Researcher: The target is a CsbD family protein from Actinomycetes, possibly just one domain: MNTEGQDHLSKAEISKDALQAGAEAAIGAVGEVTTIITGAVKEVAGALGGLATELFEIRDASKRALAQHGEEPVPELDDPTDLV

The starting design is a 93-residue minibinder: SLKRLIRLLERAIETTEEAIEILKNARSKIEKVVDRYAKSDDPLFKIVVGAALKVLDVFDDLIDILEYLKDLLADLLRLVKAEEERARKEEEG

This is the structural model for those sequences.
Amino acid sequence: MNTEGQDHLSKAEISKDALQAGAEAAIGAVGEVTTIITGAVKEVAGALGGLATELFEIRDASKRALAQHGEEPVPELDDPTDLV
Amino acid sequence: SLKRLIRLLERAIETTEEAIEILKNARSKIEKVVDRYAKSDDPLFKIVVGAALKVLDVFDDLIDILEYLKDLLADLLRLVKAEEERARKEEEG
Repeated sequence: MNTEGQDHLSKAEISKDALQAGAEAAIGAVGEVTTIITGAVKEVAGALGGLATELFEIRDASKRALAQHGEEPVPELDDPTDLV
Repeated sequence: SLKRLIRLLERAIETTEEAIEILKNARSKIEKVVDRYAKSDDPLFKIVVGAALKVLDVFDDLIDILEYLKDLLADLLRLVKAEEERARKEEEG
């Protein structure tokens, strides 16, 4: 009884299945890294948007401080009635 | 006022630290993927690990830039706090 031909085909099929399983796992790893990057980019973009807003607020506060140390312009919102 | 500027600078430092922590957390997760497959002799996994190592390098550079920004904001905060303290002493003096 000769099963050598079946053994060779079975080993070739096992090797092909192992290679395909390895490729699918490698693609899965790429997907995992891509998901991590995408999530991090979204969260960092949110934080940087908040930082940009805060930097504009710092700039405005600095402008107001300089105006108060020089001759203060009289914008309608800087109310001198705080003298009360 | 200097006190409002101090509060704004403190908030900006906090927001920058948040961004740094997000990047560090993502970097750590990617590093775990690299470690999981680092011993593989499979050519596809070697390519994935190589690309992931380059992503780690990019994250390190972004973290370095944000750390530099944080240090700049901290230096400004220190200067504004010193000026606020000087103004307070002159009022009492």

How does it sit?

Modeller: Its two helices find no reliable placement on the target. All structures and outcomes here are computed rather than measured, and real binding may differ.

Researcher: Suppose the binder carries I22->L and L73->S. Is it a poorer binder?

Modeller: Yes, it is predicted to be poorer. Neither version docks convincingly, so contacts cannot explain why. The starting sequence remains the working design.

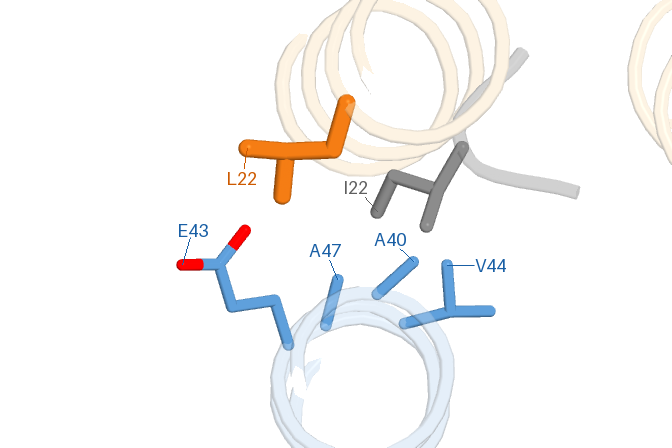
Binder edit I22->L with target A40, E43, V44 and A47; close-ups show old side chains gray, new ones orange and target residues blue. These views use one predicted model apiece and draw its polar contacts as dashes; the discussion ignores those that don't recur across predictions.

Researcher: Rate L9->Y as a change to binding.

Modeller: Most likely beneficial. The model now finds a definite pose, with Y9 on the first helix resting against target I58. The broad aromatic ring may cover that hydrophobic side chain better than leucine can. This mutant becomes the working design.

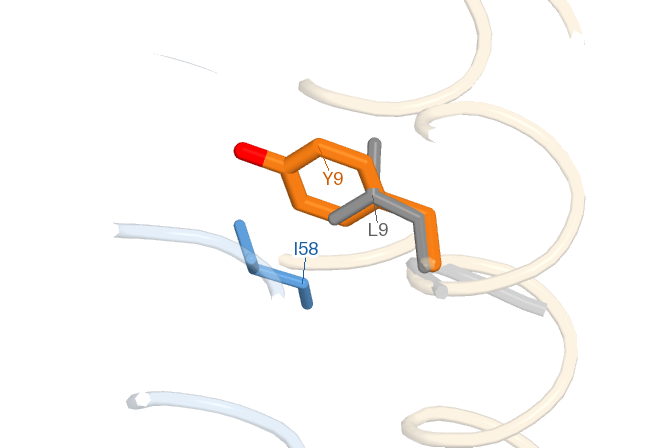
L9->Y with target I58, the old binder laid onto the new pose.

Researcher: Can a mutant with Y9->M and A12->F out-bind the working design?

Modeller: No, it is predicted to fall far short. The ring against target I58 goes, and the pose becomes uncertain. Binder A12 only grazes target L51, E54 and I58, so phenylalanine may crowd them, but either edit could be responsible.

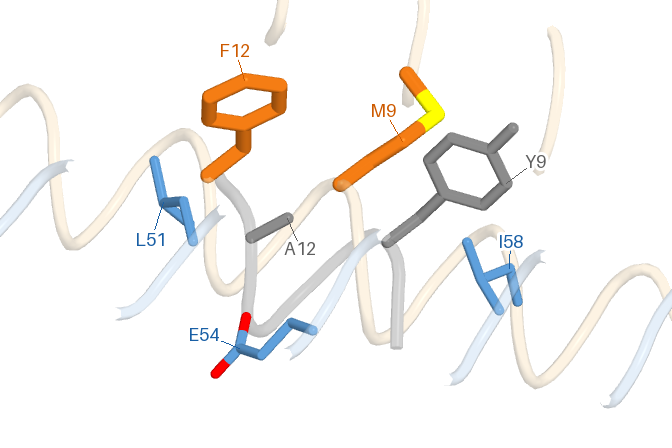
A12->F and Y9->M with target L51, E54 and I58.

Researcher: Do I22->H and I30->S cost us anything?

Modeller: Yes, much of the predicted binding is lost. Binder I22 lies against target E43 and V44, and binder I30 against target I36. Both become more polar, plausibly weakening hydrophobic contact, and no clear pose survives.

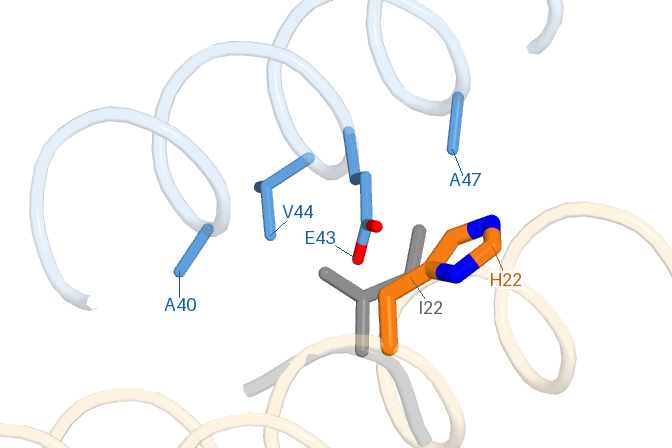
I22->H with target A40, E43, V44 and A47.

Researcher: Tell me plainly whether V48->Y with V55->Y helps or harms.

Modeller: Neither, really, in the prediction. On the second helix, Y48 meets target V30 and Y55 meets target I37, just as the valines do. Elsewhere contacts are traded: binder I30 gains target V33 and I37, for example, while binder F59 loses target A40. There seems to be room for rings but no net reward, so the valines stay.

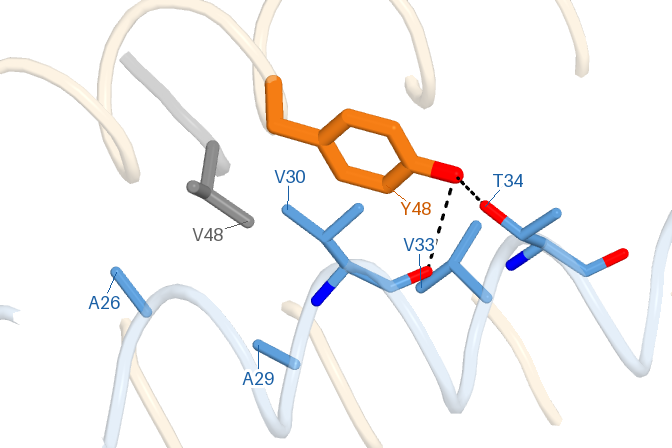
V48->Y with target A26, A29, V30, V33 and T34.

Researcher: Suppose A19->Q is present. Does the binder get poorer?

Modeller: Yes, far poorer, the model suggests. Binder A19 lightly brushes target V44 and A47, and with glutamine the placement dissolves. A long polar side chain probably fits badly where the helices approach so closely.

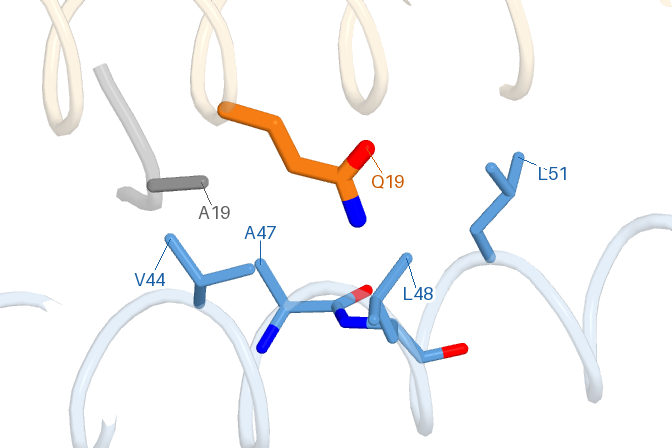
A19->Q with target V44, A47, L48 and L51.

Researcher: How do you rate K29->W?

Modeller: Harmful, most likely. Binder K29 leans on target I36, whereas the mutant has no dependable pose. A rigid ring may fit less easily than a flexible chain, or the missing charge may matter.

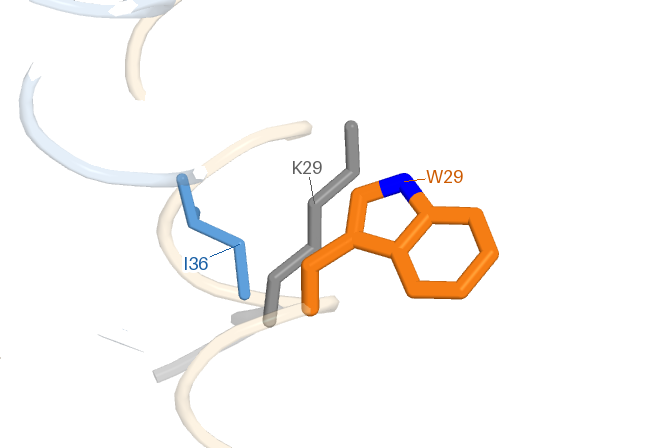
K29->W with target I36.

Researcher: Can L8->Y, A26->F and Y37->W together beat the working design?

Modeller: No, they fall far short in the model. Binder L8 sits against target E57 and I58, binder A26 skims target I36 and A40, and binder Y37 covers target A29. With all of them enlarged, docking becomes uncertain. Crowding is plausible, though I cannot say where.

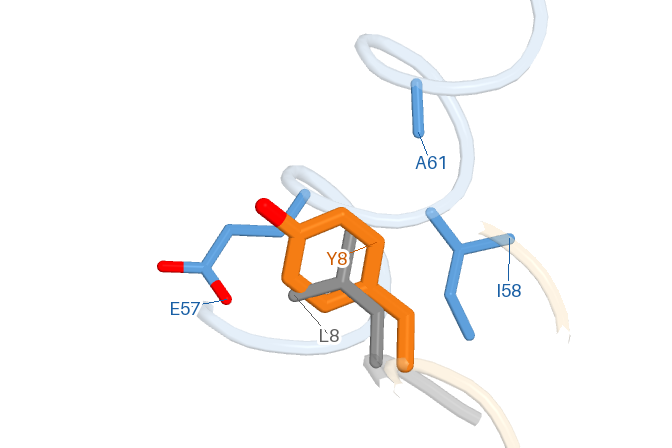
L8->Y with target E57, I58 and A61.

Researcher: Is there a cost to A12->H with I30->W?

Modeller: Yes, a large predicted loss, with no settled pose. Histidine adds bulk beside target L51, E54 and I58, and tryptophan replaces the isoleucine touching target I36. Both mutants with a ring at binder position 12 fare badly, but each has another edit that could account for it.

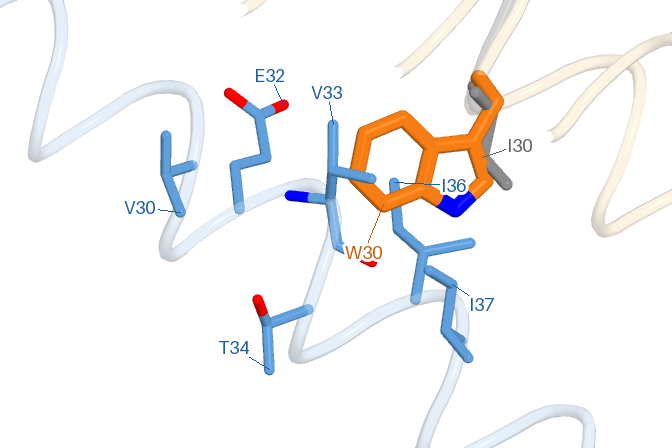
I30->W with target V30, E32, V33, T34, I36 and I37, the mutant laid onto the earlier design's pose.

Researcher: Plainly, does I22->V with K29->R help or harm?

Modeller: It is predicted to help. The pose shifts, and binder V22 touches target E43 and A47 instead of E43 and V44. R29 swaps lysine's contact with target I36 for a salt bridge to target E43, while binder A26 and I30 settle against target A40. The smaller valine or the new charge pairing could be responsible, and both enter the working design.

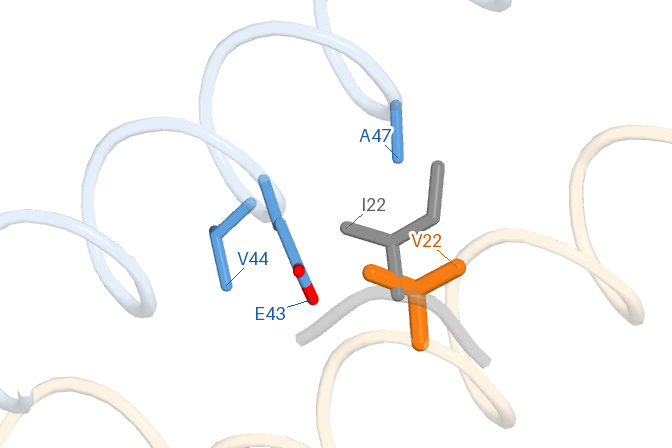
I22->V with target E43, V44 and A47, the old binder laid onto the new pose.

Researcher: Suppose we add R4->K and V22->S. Is binding poorer?

Modeller: Yes, predicted binding is far poorer, and the pose is lost. Binder R4 sits near the like-charged target R64, and lysine keeps that charge. Serine removes valine's nonpolar surface from target E43 and A47. I suspect the serine more, though neither edit is isolated.

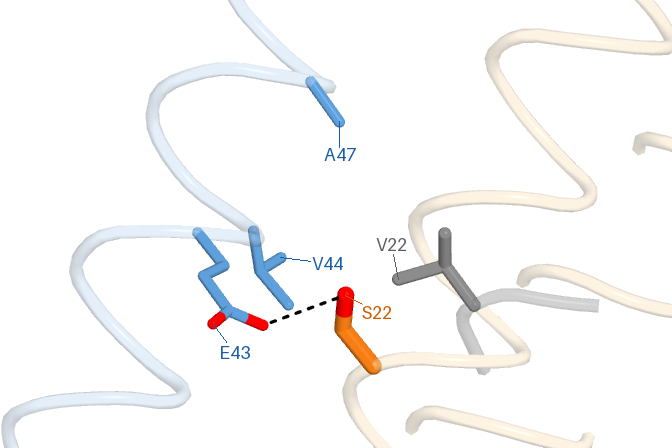
V22->S with target E43, V44 and A47.

Researcher: Rate L73->A for me.

Modeller: Most likely very harmful. Binder L73 makes only glancing contact with target L55, yet the mutant cannot be placed reliably. So slight a contact hardly explains that; perhaps leucine also helps hold the binder's helices together.

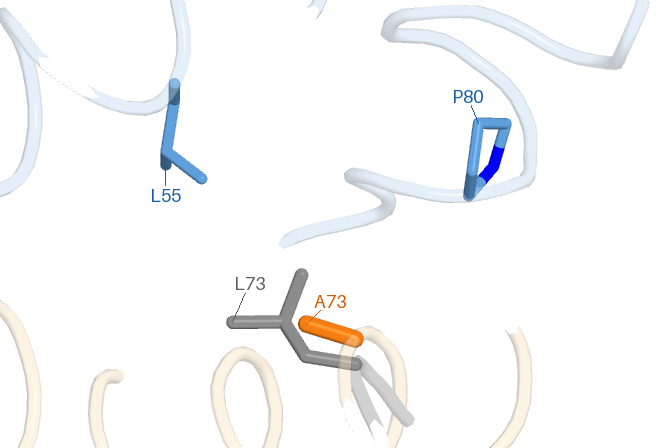
L73->A with target L55 and P80, the mutant laid onto the earlier design's pose.

Researcher: Can Y9->M alone out-bind the working design?

Modeller: No, it is expected to fall far short. Without tyrosine against target I58, the docking is again uncertain, this time from a single edit. Leucine and methionine are both hydrophobic, so this pose seems to need something more, perhaps the ring's flat shape.

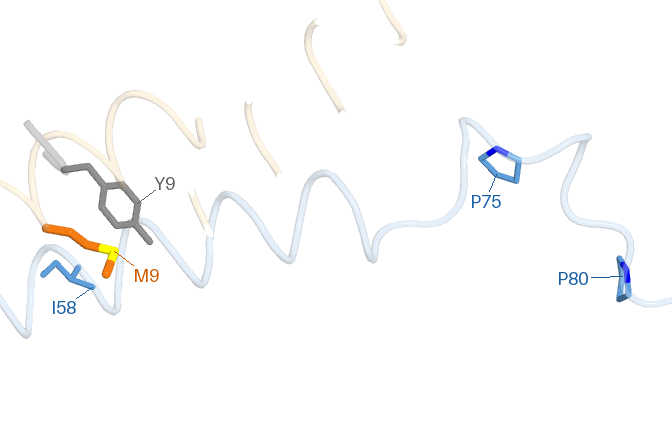
Y9->M with target I58, P75 and P80.

Researcher: Do L8->E, Y9->K and L23->T cost any binding?

Modeller: No, predicted binding holds, but in a different pose. Binder positions 8 and 9 leave the patch around target I58: E8 lies near the like-charged target E24, and K9 grazes target I27. Binder T23 meets target V41, where leucine meets V44. The tie therefore says little about what the earlier pose tolerates, and the working design stands.

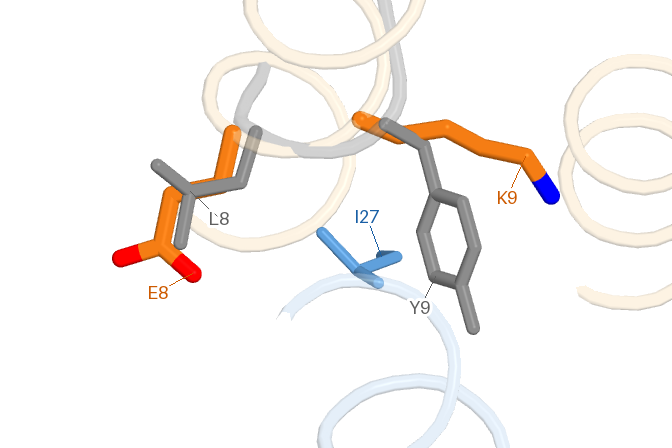
L8->E and Y9->K with target I27, the old binder laid onto the new pose.

Researcher: Does E18->K with E83->A help or harm?

Modeller: It helps, by the prediction. Neither position touches the target consistently, before or after, so direct contacts do not explain it. Both edits make the binder less negative, which may suit this acidic target. The pose shifts: binder L5, T15 and V22 gain target I58, A47 and A40 respectively, while binder R11 loses its salt bridge to target E54. Both edits are carried forward.

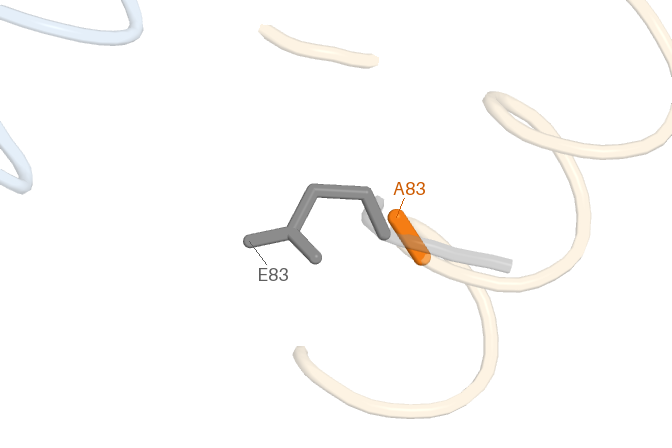
E83->A, the old binder laid onto the new pose, with no target residue close enough to draw.

Researcher: Suppose L8->I and L66->A are present. A poorer binder?

Modeller: Yes, a far poorer one in the model. Binder I8 keeps leucine's contacts with target E57 and I58 and adds E54. A66 loses leucine's faint touch on target L48, and binder V22 loses target V44. These modest changes leave the size of the drop unexplained, though trimming L66 might loosen the binder's core.

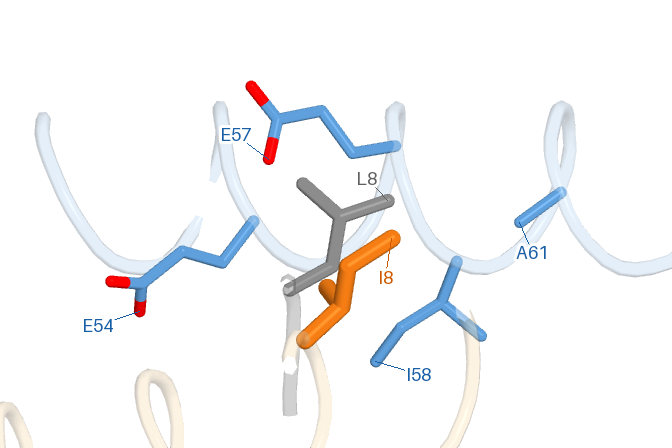
L8->I with target E54, E57, I58 and A61.

Researcher: Rate K3->A, A38->E and L44->I together.

Modeller: Harmful, most likely. Binder positions 3 and 38 have no lasting target contact either way, but their edits make the binder more negative. On the second helix, L44 rests on target A23, whereas I44 only brushes target A26. Charge or looser packing could explain the loss.

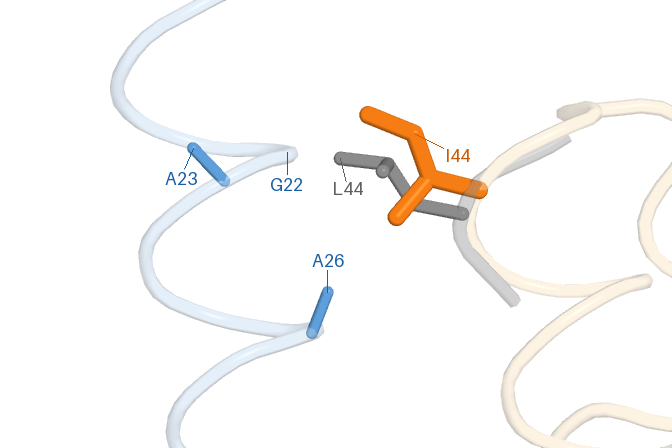
L44->I with target G22, A23 and A26.

Researcher: Can T15->Y, F45->M and Y68->D outdo the working design?

Modeller: Yes, they are predicted to. Binder T15 touches target A47 and L51 and hydrogen-bonds to E54. Tyrosine gives up that bond but spreads across all of them and target G50, whose lack of a side chain probably leaves room for the ring. Flexible M45 keeps phenylalanine's contacts with target A25 and A26 and adds A29. Binder position 68 makes no regular target contact with either residue.

Elsewhere, binder R4 forms a salt bridge with target E57, binder K18 reaches target A47, and the loop's D42 meets target G22. The edits share the credit and all join the working design.

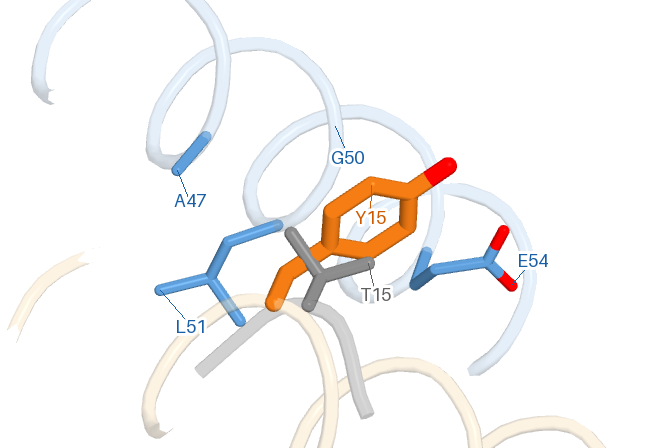
T15->Y with target A47, G50, L51 and E54.

Researcher: Does L23->S cost us anything?

Modeller: Yes, a great deal of predicted binding. Leucine presses against target V44, which serine scarcely reaches. The pose shifts, binder Y15 and K18 lose target A47, and the bridge from binder R4 to target E57 breaks. New contacts, including a bridge from binder R29 to target E43, do not compensate. Leucine's bulk seems to steady this particular pose, so it stays.

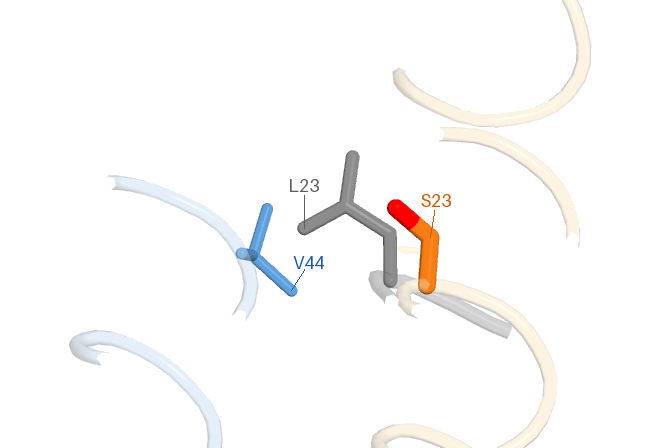
L23->S with target V44, the old binder laid onto the new pose.

Researcher: Which design comes out best overall?

Modeller: The one carrying L9->Y, T15->Y, E18->K, I22->V, K29->R, F45->M, Y68->D and E83->A. Its predicted binding is far better than the start's, with a confidently modelled interface.

Its sequence is: SLKRLIRLYERAIEYTEKAIEVLKNARSRIEKVVDRYAKSDDPLMKIVVGAALKVLDVFDDLIDILEDLKDLLADLLRLVKAAEERARKEEEG

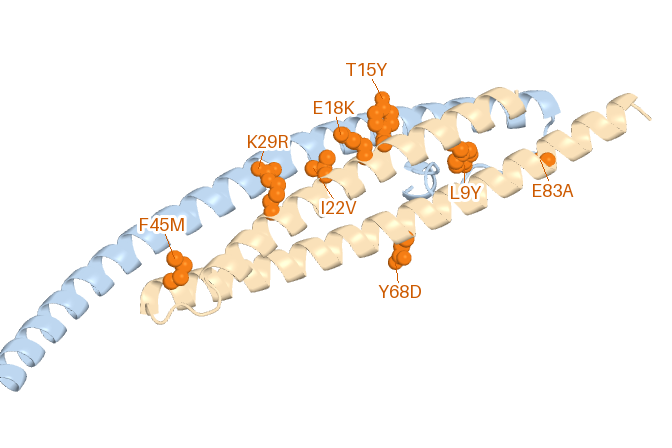
The whole final complex, target pale blue and binder pale orange, with side chains that differ from the start as orange spheres.

Researcher: What does this target want from a binder?

Modeller: The predictions favor a long, mostly nonpolar face against its helices. On the binder's first helix, L5, L8 and aromatic Y9 gather around target I58, Y15 covers target G50 and L51, and V22 and L23 hold target V44. Further along, binder I30, V33 and Y37 line the stretch from target A29 to I36. The second helix adds hydrophobic L44, M45, V48, V55 and F59, spanning target A23 to A40.

Arginines suit the acidic edges, with binder R4 pairing with target E57 and binder R36 with target E32. Binder R29 ends up against target I36, so its bridge to E43 appears dispensable.

Single edits give the clearest guidance for this pose: keep the binder's tyrosine at 9, alanine at 19 and leucines at 23 and 73, and avoid tryptophan at 29. More tentatively, since the evidence comes from combined edits, the predictions disfavor rings at binder positions 12 and 26, polar side chains at 22 and 30, and trimming L66.